# Substitutions in a minibinder against a bacterial RidA family protein

The target was a bacterial RidA family protein with this sequence: MAHERLRRIDGAGTAMAVKAGREIFLRGQSGSTLEGGFVGMGDAAAQAEQAMRNVKTLLEEAGSQMAHICKITTYITDRAYREPVYRVIGRHLGEIAPVGTGLIVNGLALPEMLVAIDIDAVIPGEAA

The starting minibinder had this sequence: GSDKPFDYVVVLRVYDKKGKLVERADAHYAREVDKYFEKLAKIAIKNGYGLTVQYLYPEDLEKQ

Modelled complex:
């Protein structure tokens, strides 16, 4: 069966989410809303808040949920953003405890992006 | 779900294009952050205003 692709991005050849069986891959999330706005200009914590809200929405649209997150990779453009961004992410993750990688990078796809969050999730199988 | 109040406060602020504070909301619960962020993000996007998020712990409040 073909993979399910959610919220295709016209002209870019990509989508916001891909469901491959039980595996879900999300486009890196930032301050952009799923409706085409942007929040958190100049504020990494606000961008992380919007990003994690996008993550929740995209996972739910794919028939998944936040508790299915296995790995989170966080990109920030300045070390000073680590603490405020991680506070936001931690609140959204709660007790989920996914594996994580954090990187400080020279820049992201758009100049206004101070944070990008990559998410991989797997819907659990039925118990035997 | 989190029904317990935070031991910190999440402060959300909307600033107009001149940097003037238009609206502030202080969240003590996760549900309040969700409600306030949704409301304030809509205001910020509609008007082209800034939105900031700040976590304030007790030690941060003692400096004020």
């Amino acid at each position: 069966m073909a993979h399910e692709r959610l919220r295709r991005i016209d002209g870019a050849g990509t989508a916001m989410a891909v469901k491959a069986g039980r595996e879900i891959f999300l486009r890196g999330q930032s301050g952009s809303t799923l409706e085409g706005g942007f929040v958190g200009m100049g504020d990494a914590a606000a961008q992380a808040e919007q990003a994690m809200r996008n993550v929740k929405t995209l996972l739910e649209e794919a028939g998944s949920q936040m508790a299915h997150i296995c790995k989170i990779t966080t990109y920030i453009t300045d070390r000073a953003y680590r603490e405020p961004v991680y506070r936001v992410i931690g609140r959204h993750l709660g007790e989920i405890a996914p594996v994580g990688t954090g990187l400080i990078v020279n820049g992201l796809a758009l100049p206004e992006m101070l944070v990008a969050i990559d998410i991989d999730a797997v819907i659990p199988g039925e118990a035997a | 779900g989190s029904d317990k109040p935070f031991d910190y406060v999440v402060v959300l602020r909307v600033y107009d294009k001149k940097g003037k504070l238009v609206e502030r909301a202080d969240a003590h619960y996760a549900r309040e952050v969700d409600k306030y962020f949704e409301k304030l993000a809509k205001i910020a996007i509609k008007n082209g205003y800034g939105l900031t998020v700040q976590y304030l712990y007790p030690e941060d409040l003692e400096k004020q």

All structures and effects described here are computed predictions, and none was measured experimentally.

## Mutant 1: Y55R

Binder Tyr55, on strand 3, lay against target Arg87, Val88 and Arg91 and was hydrogen-bonded to both arginines. Arginine in its place was predicted to destabilize the complex greatly. No reliable binding mode emerged, probably because the target arginines repelled the added positive charge.

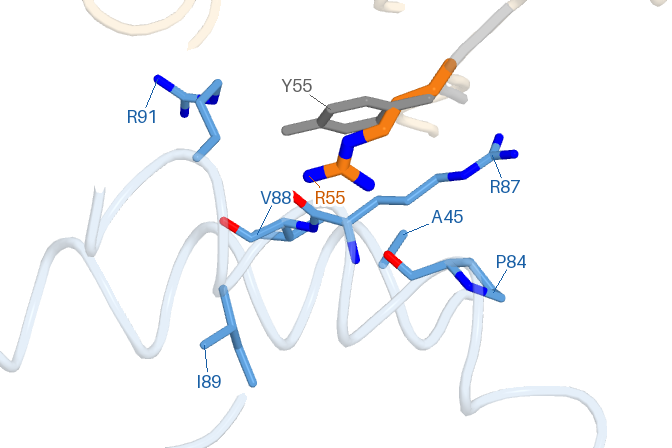
Y55R overlaid on the earlier pose, with the old side chain in gray, the new one in orange and target residues, including Arg87, Val88 and Arg91, in blue. The close-ups each come from a single predicted structure, whose polar contacts are dashed; the description keeps to bonds found in a majority of the models.

## Mutant 2: D34N+E38Q

On binder helix 1, Asp34 formed a salt bridge with target Arg53 while sitting near the target's negative Glu49, and binder Glu38 only grazed Arg53. Converting both acids to amides was expected to hurt badly. The binder could not be placed with confidence, which suggested a need for negative charge opposite Arg53, although the substitutions were not separated here.

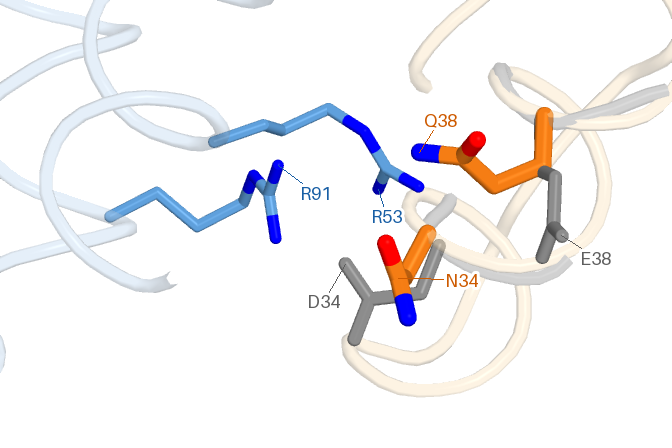
D34N+E38Q overlaid on the earlier pose, near target Arg53 and Arg91.

## Mutant 3: L51S+T52G

Binder Leu51 and Thr52, both on strand 3, rested on target Val39 and Asp43, respectively. A large destabilization was predicted when both were made smaller, and the binding mode became uncertain. Serine offers little nonpolar surface and glycine tends to loosen a strand, so either could have been responsible.

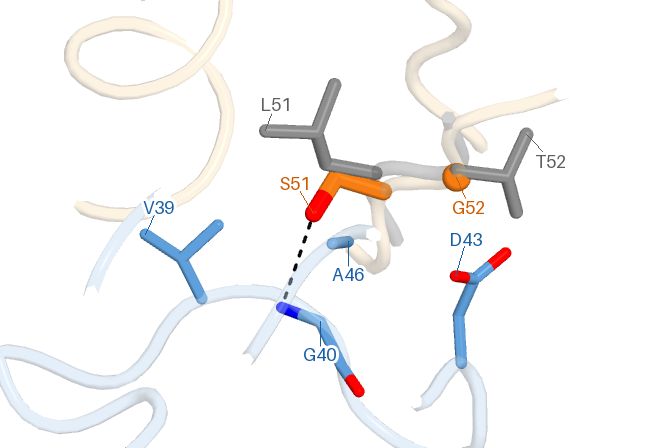
L51S+T52G beside target Val39, Gly40, Asp43 and Ala46.

## Mutant 4: Y57R

Tyr57, in the binder loop after strand 3, leaned on target Arg87. Replacing it with arginine was expected to hurt. Arg57 made no lasting target contact, and binder Tyr55 lost its backbone hydrogen bond with Arg87. Charge repulsion was a plausible cause.

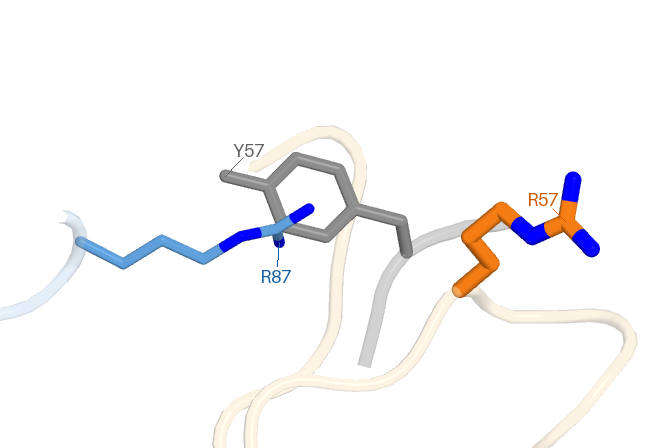
Y57R with target Arg87.

## Mutant 5: F37Y+A41I

On binder helix 1, Phe37 nestled among target Val39, Glu49, Gln50 and Arg53, while Ala41 touched Val39. Enlarging both was predicted to destabilize the complex severely, so the starting sequence remained the best design so far. The mutant had no dependable docked structure, perhaps because the added bulk crowded a close fit.

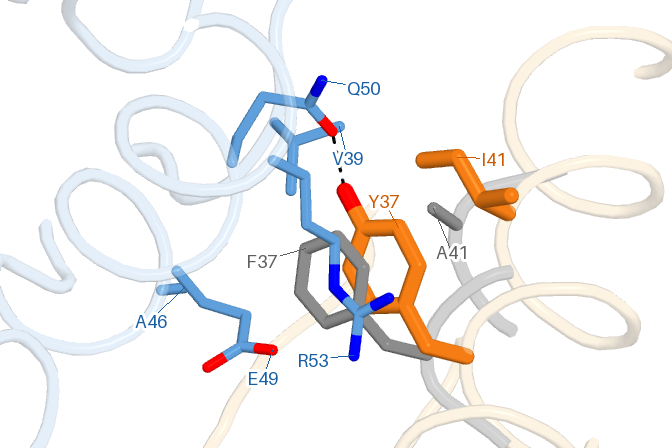
F37Y+A41I among target Val39, Glu49, Gln50 and Arg53.

## Mutant 6: Y57E

Binder Tyr57, the loop residue lying against target Arg87, was changed to glutamate. The substitution was predicted to stabilize the complex and was carried forward. Glu57 only brushed Arg87, and binder Tyr55 lost its backbone hydrogen bond with that residue, so the contacts did not explain the gain. Longer-range attraction to the target's arginines may have contributed.

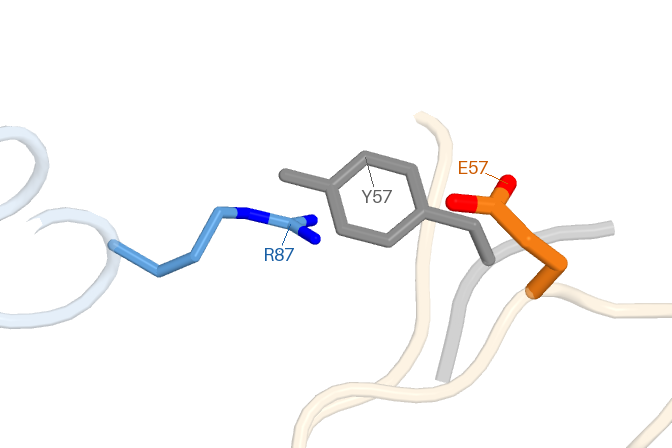
Y57E with target Arg87.

## Mutant 7: D34N

Binder Asp34, paired with target Arg53 and close to target Glu49, was now neutralized on its own. This was expected to hurt greatly, and the binder's position was left unresolved. Asparagine is nearly the same size as aspartate, so the salt bridge apparently mattered more than any relief of repulsion from Glu49.

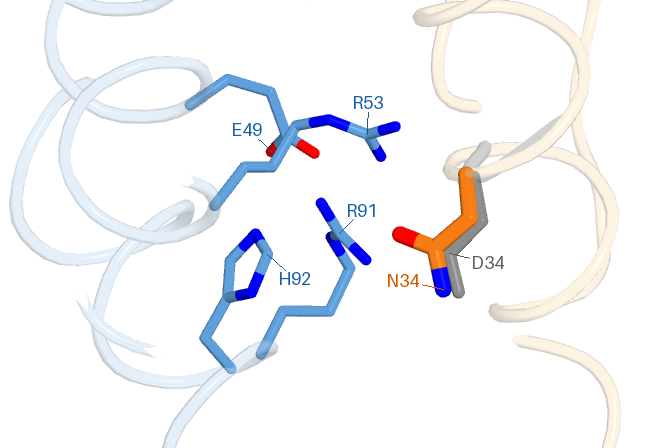
D34N overlaid on the earlier pose, near target Glu49, Arg53, Arg91 and His92.

## Mutant 8: Y55R

With Glu57 in the binder, Tyr55 still contacted target Arg87 and Val88 and was hydrogen-bonded to Arg91. Arginine at position 55 was again predicted to be strongly destabilizing, and no credible complex formed in the model. The nearby glutamate evidently could not make a positive side chain acceptable here.

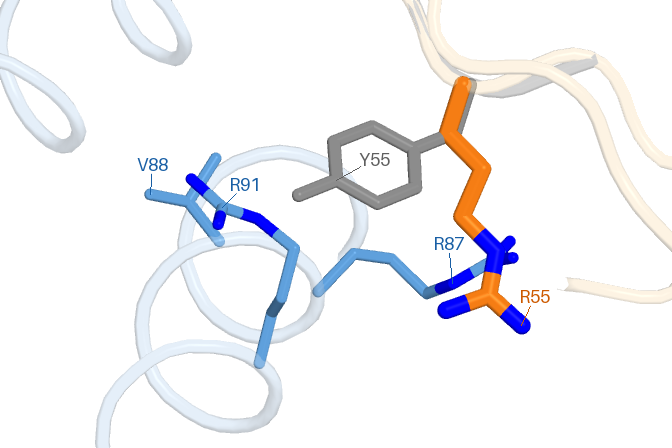
Y55R overlaid on the earlier pose, near target Arg87, Val88 and Arg91.

## Mutant 9: V33E+V53M

Val33 on binder helix 1 touched target Arg91. Val53 on binder strand 3 sat against target Ala45 and Ala46 and made a backbone hydrogen bond with Asp43. Together, the substitutions were expected to hurt severely.

Glu33 gained a salt bridge with Arg91 but lay near the like charge of target Glu49, and binder Tyr55 lost its hydrogen bond to Arg91. Met53 kept the valine's contacts and also reached Glu49. Repulsion, competition for Arg91 or crowding may have outweighed the new salt bridge.

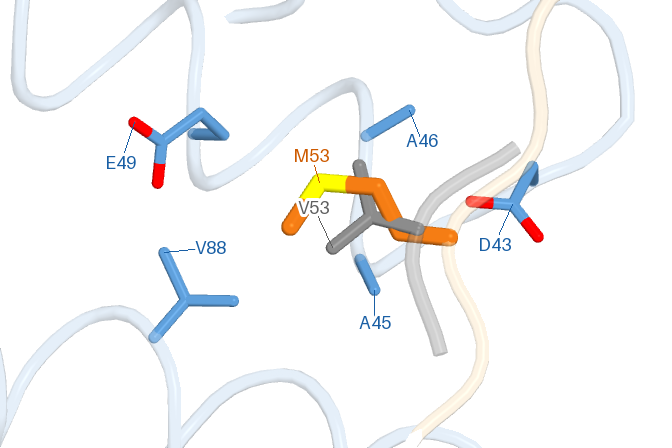
V53M among target Asp43, Ala45, Ala46, Glu49 and Val88.

## Mutant 10: Y8F+Y55D

Tyr8, in a binder loop, made only glancing contact with target Arg87 and Arg91, whereas binder Tyr55 engaged both, along with target Val88. The pair of substitutions was expected to help, and both joined Y57E in the best design so far.

Asp55 stayed against Arg87 and formed a salt bridge with Arg91. Binder Phe8 and Val10 now pressed on Arg91 in place of Val33, and binder Asp34 was no longer close to target Glu49. Pairing the arginine's charge while covering it with nonpolar groups probably suited this site, but neither substitution could be credited alone.

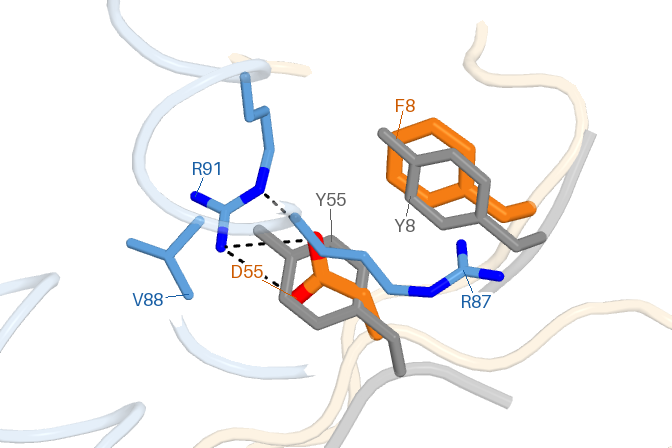
Y8F+Y55D beside target Arg87, Val88 and Arg91.

## Mutant 11: V33D+E38T

On binder helix 1, Val33 now only skimmed target Glu49, Arg53 and Arg91, and Glu38 lightly touched Arg53. The prediction for changing both was a large destabilization, with no trustworthy binding mode. Such faint contacts explained little, though an acid at position 33 may have been repelled by Glu49, and threonine is a poor helix former.

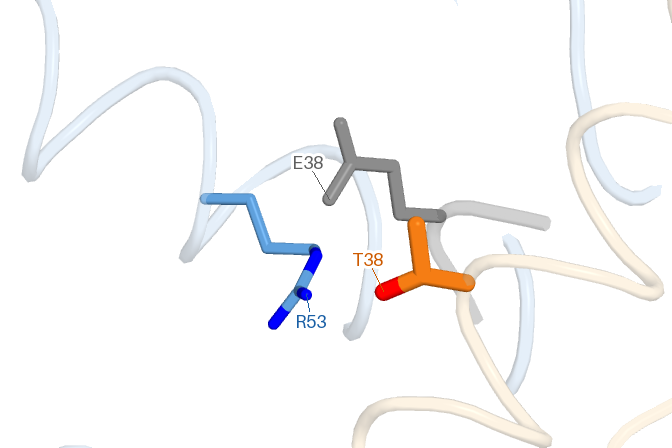
E38T overlaid on the earlier pose, near target Arg53.

## Mutant 12: D34S

Serine replaced binder Asp34, the salt-bridge partner of target Arg53. The change was expected to hurt badly and left the docking uncertain. Like asparagine, serine is polar but neutral, which strengthened the inference that this position needed a negative charge.

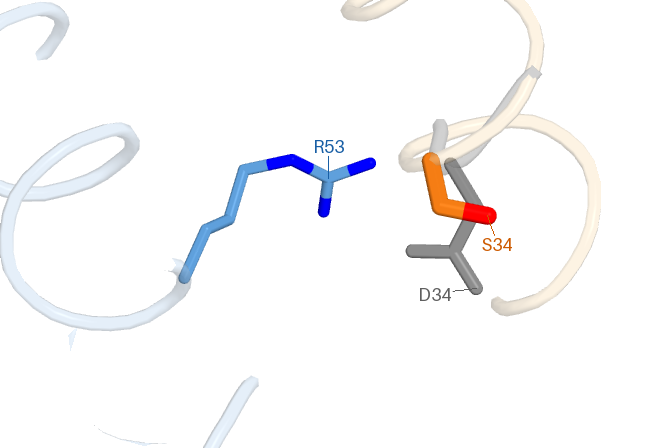
D34S overlaid on the earlier pose, near target Arg53.

## Mutant 13: T52N+D55V

On binder strand 3, Thr52 contacted target Asp43, while Asp55 lay against target Arg87 and paired with Arg91. Substituting both was predicted to destabilize the complex greatly. No convincing arrangement was found. Valine could not keep the salt bridge, and asparagine favors strands less than threonine does, so both may have contributed.

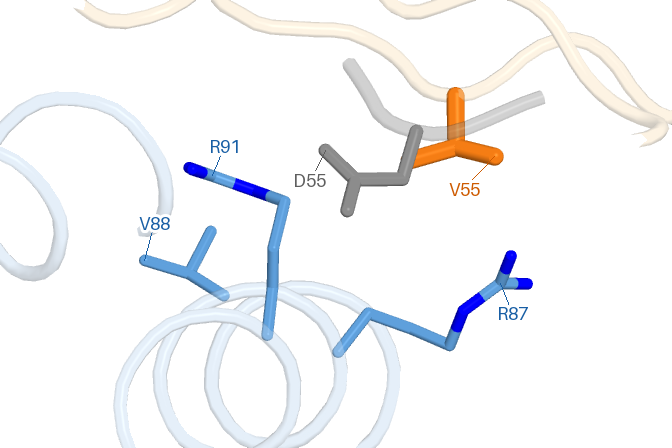
D55V beside target Arg87, Val88 and Arg91.

## Mutant 14: L51K+E57D

Binder Leu51 covered target Val39, and in the best design so far binder Glu57 had a salt bridge with target Arg87. This mutant was expected to hurt binding severely, and its placement was unreliable. Lysine would bring charge to a nonpolar contact, while the shorter aspartate might reach Arg87 less easily.

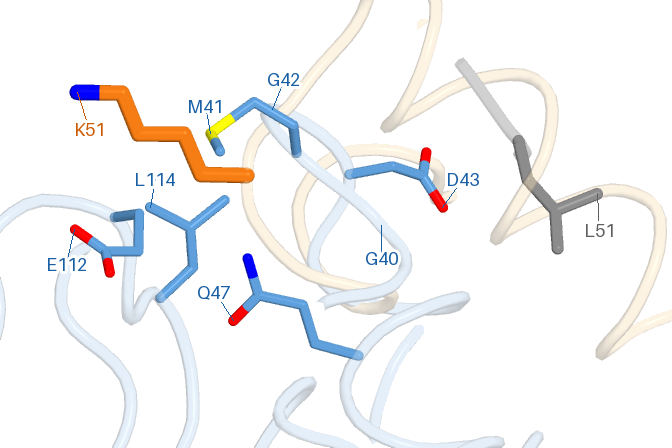
L51K overlaid on the earlier pose, near target Gly40, Met41, Gly42 and Asp43.

## Mutant 15: L51R

Binder Leu51, the strand 3 residue against target Val39, was next changed alone. Arginine there was predicted to be highly destabilizing and gave no well-defined complex. Together with the serine and lysine mutants, this suggested that Val39 needed a hydrophobic partner.

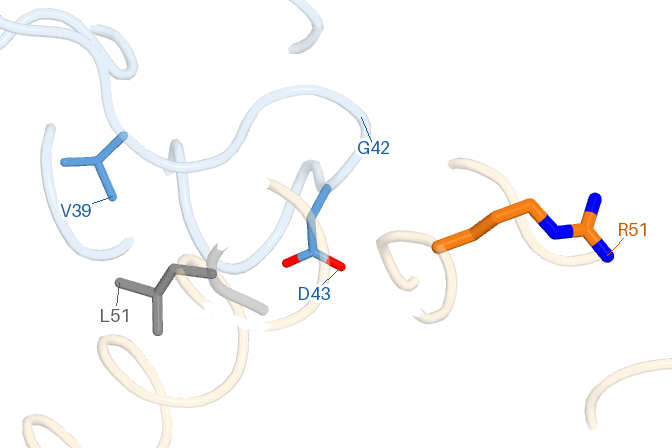
L51R overlaid on the earlier pose, near target Val39, Gly42 and Asp43.

## Mutant 16: E57Y

Binder Glu57, which was ion-paired with target Arg87, was returned to tyrosine. The reversion was expected to help and gave a new best design so far. Tyr57 lay against Arg87, which also gained a backbone hydrogen bond with binder Asp55 and a salt bridge with binder Asp60.

The preference seen in mutant 6 had thus reversed. Perhaps, once Asp55 supplied negative charge nearby, a ring against Arg87 was worth more than another acid.

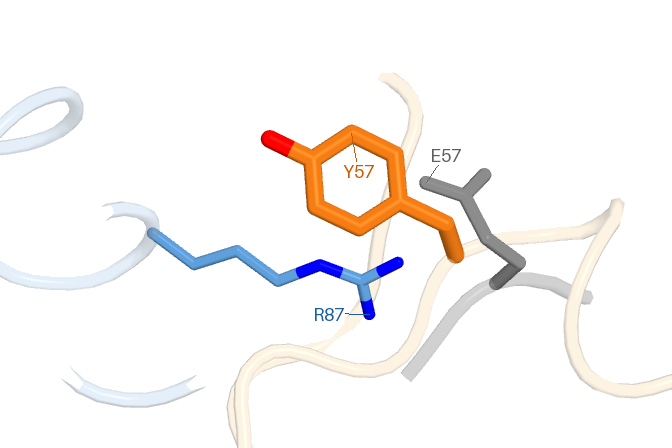
E57Y with target Arg87.

## Mutant 17: F37Y+D55L

Binder Phe37 sat among target Val39, Glu49, Gln50 and Arg53, and binder Asp55 engaged target Arg87 and Arg91. The combined substitutions were predicted to destabilize the complex.

Tyr37 gained a hydrogen bond to Gln50 but left Val39. Leu55 kept the backbone hydrogen bond with Arg87 and touched both arginines and target Val88, without a salt bridge. Elsewhere in the binder, Val10 lost Arg91 and Val53 reached Glu49. The new contacts probably did not repay those lost, though the cost could not be divided between the substitutions.

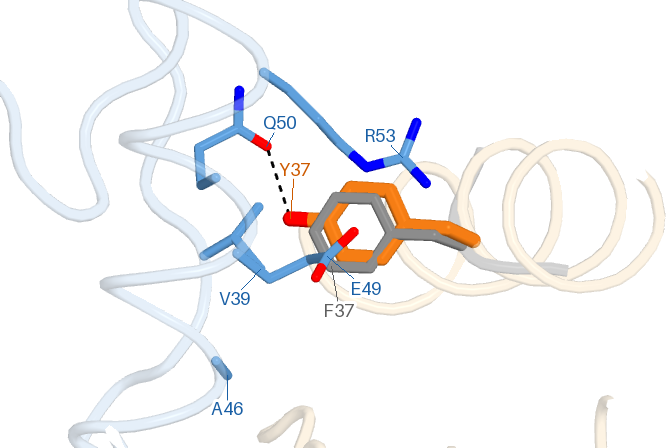
F37Y among target Val39, Glu49, Gln50 and Arg53.

## Mutant 18: D55G

Glycine replaced binder Asp55, which had a salt bridge with target Arg91 and a backbone hydrogen bond with target Arg87. This was expected to hurt greatly. Gly55 retained only a faint contact with Arg87. The missing carboxylate was a likely cause, and the loss of even the backbone bond suggested a looser strand.

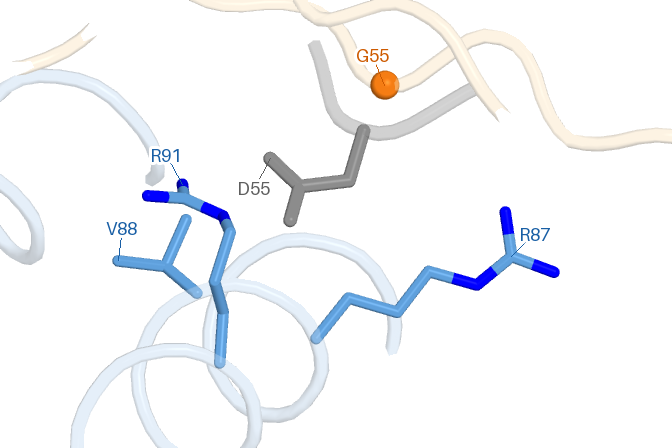
D55G beside target Arg87, Val88 and Arg91.

## Mutant 19: A41E+D55G

Ala41 on binder helix 1 was by now in marginal contact with target Val39, while binder Asp55 held target Arg87 and Arg91. Strong destabilization was predicted for this pair, and no binding mode could be assigned confidently. Because D55G was already very damaging alone, the effect of A41E remained unknown.

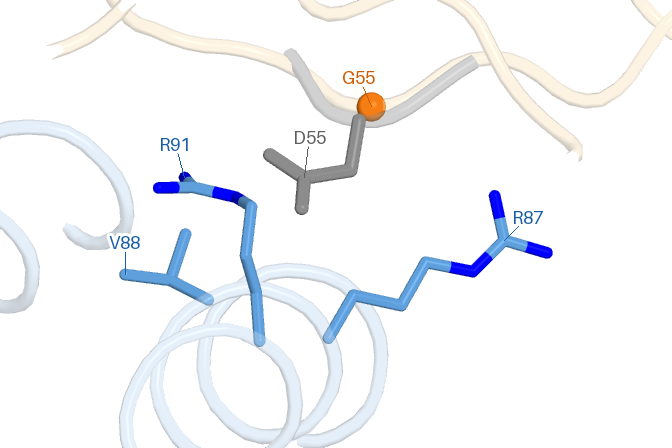
D55G overlaid on the earlier pose, near target Arg87, Val88 and Arg91.

## What the target wants from a binder

The best design overall was mutant 16, which differed from the start by Y8F+Y55D. It was predicted to form a far more stable complex than the starting design, and its interface was modelled with confidence.

Its sequence was: GSDKPFDFVVVLRVYDKKGKLVERADAHYAREVDKYFEKLAKIAIKNGYGLTVQDLYPEDLEKQ

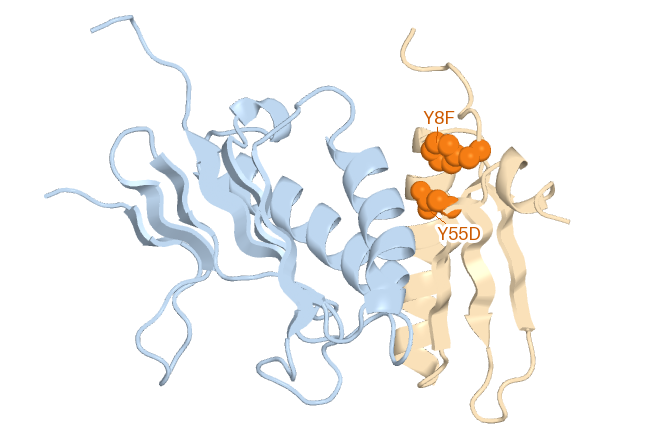
The final complex, with the target in pale blue, the binder in pale orange and the side chains changed by Y8F+Y55D as orange spheres.

The predictions favored meeting the target's arginines with both acids and nonpolar surface. Binder Asp34 paired with target Arg53. Binder Asp55 paired with target Arg91, which was also covered by binder Phe6, Phe8 and Val10. Target Arg87 took the ring of binder Tyr57 and the charge of binder Asp60, although the choice between tyrosine and glutamate at position 57 depended on the rest of the sequence.

Elsewhere, the favored design placed hydrophobic Phe37, Ile45 and Leu51 around target Val39. On its strand 3, Thr52 lay against target Asp43, and the compact Val53 made a backbone hydrogen bond with that residue while contacting target Ala45 and Ala46. Binder positions 6, 10, 45 and 60 were never varied, so their roles rested on modelled contacts alone.

The predictions argued against arginine at binder positions 51, 55 and 57, a neutral replacement for Asp34, and glycine at position 55. Acids at position 33 and larger side chains at positions 37, 41 and 53 were also disfavored, but less certainly, because they appeared only in paired substitutions.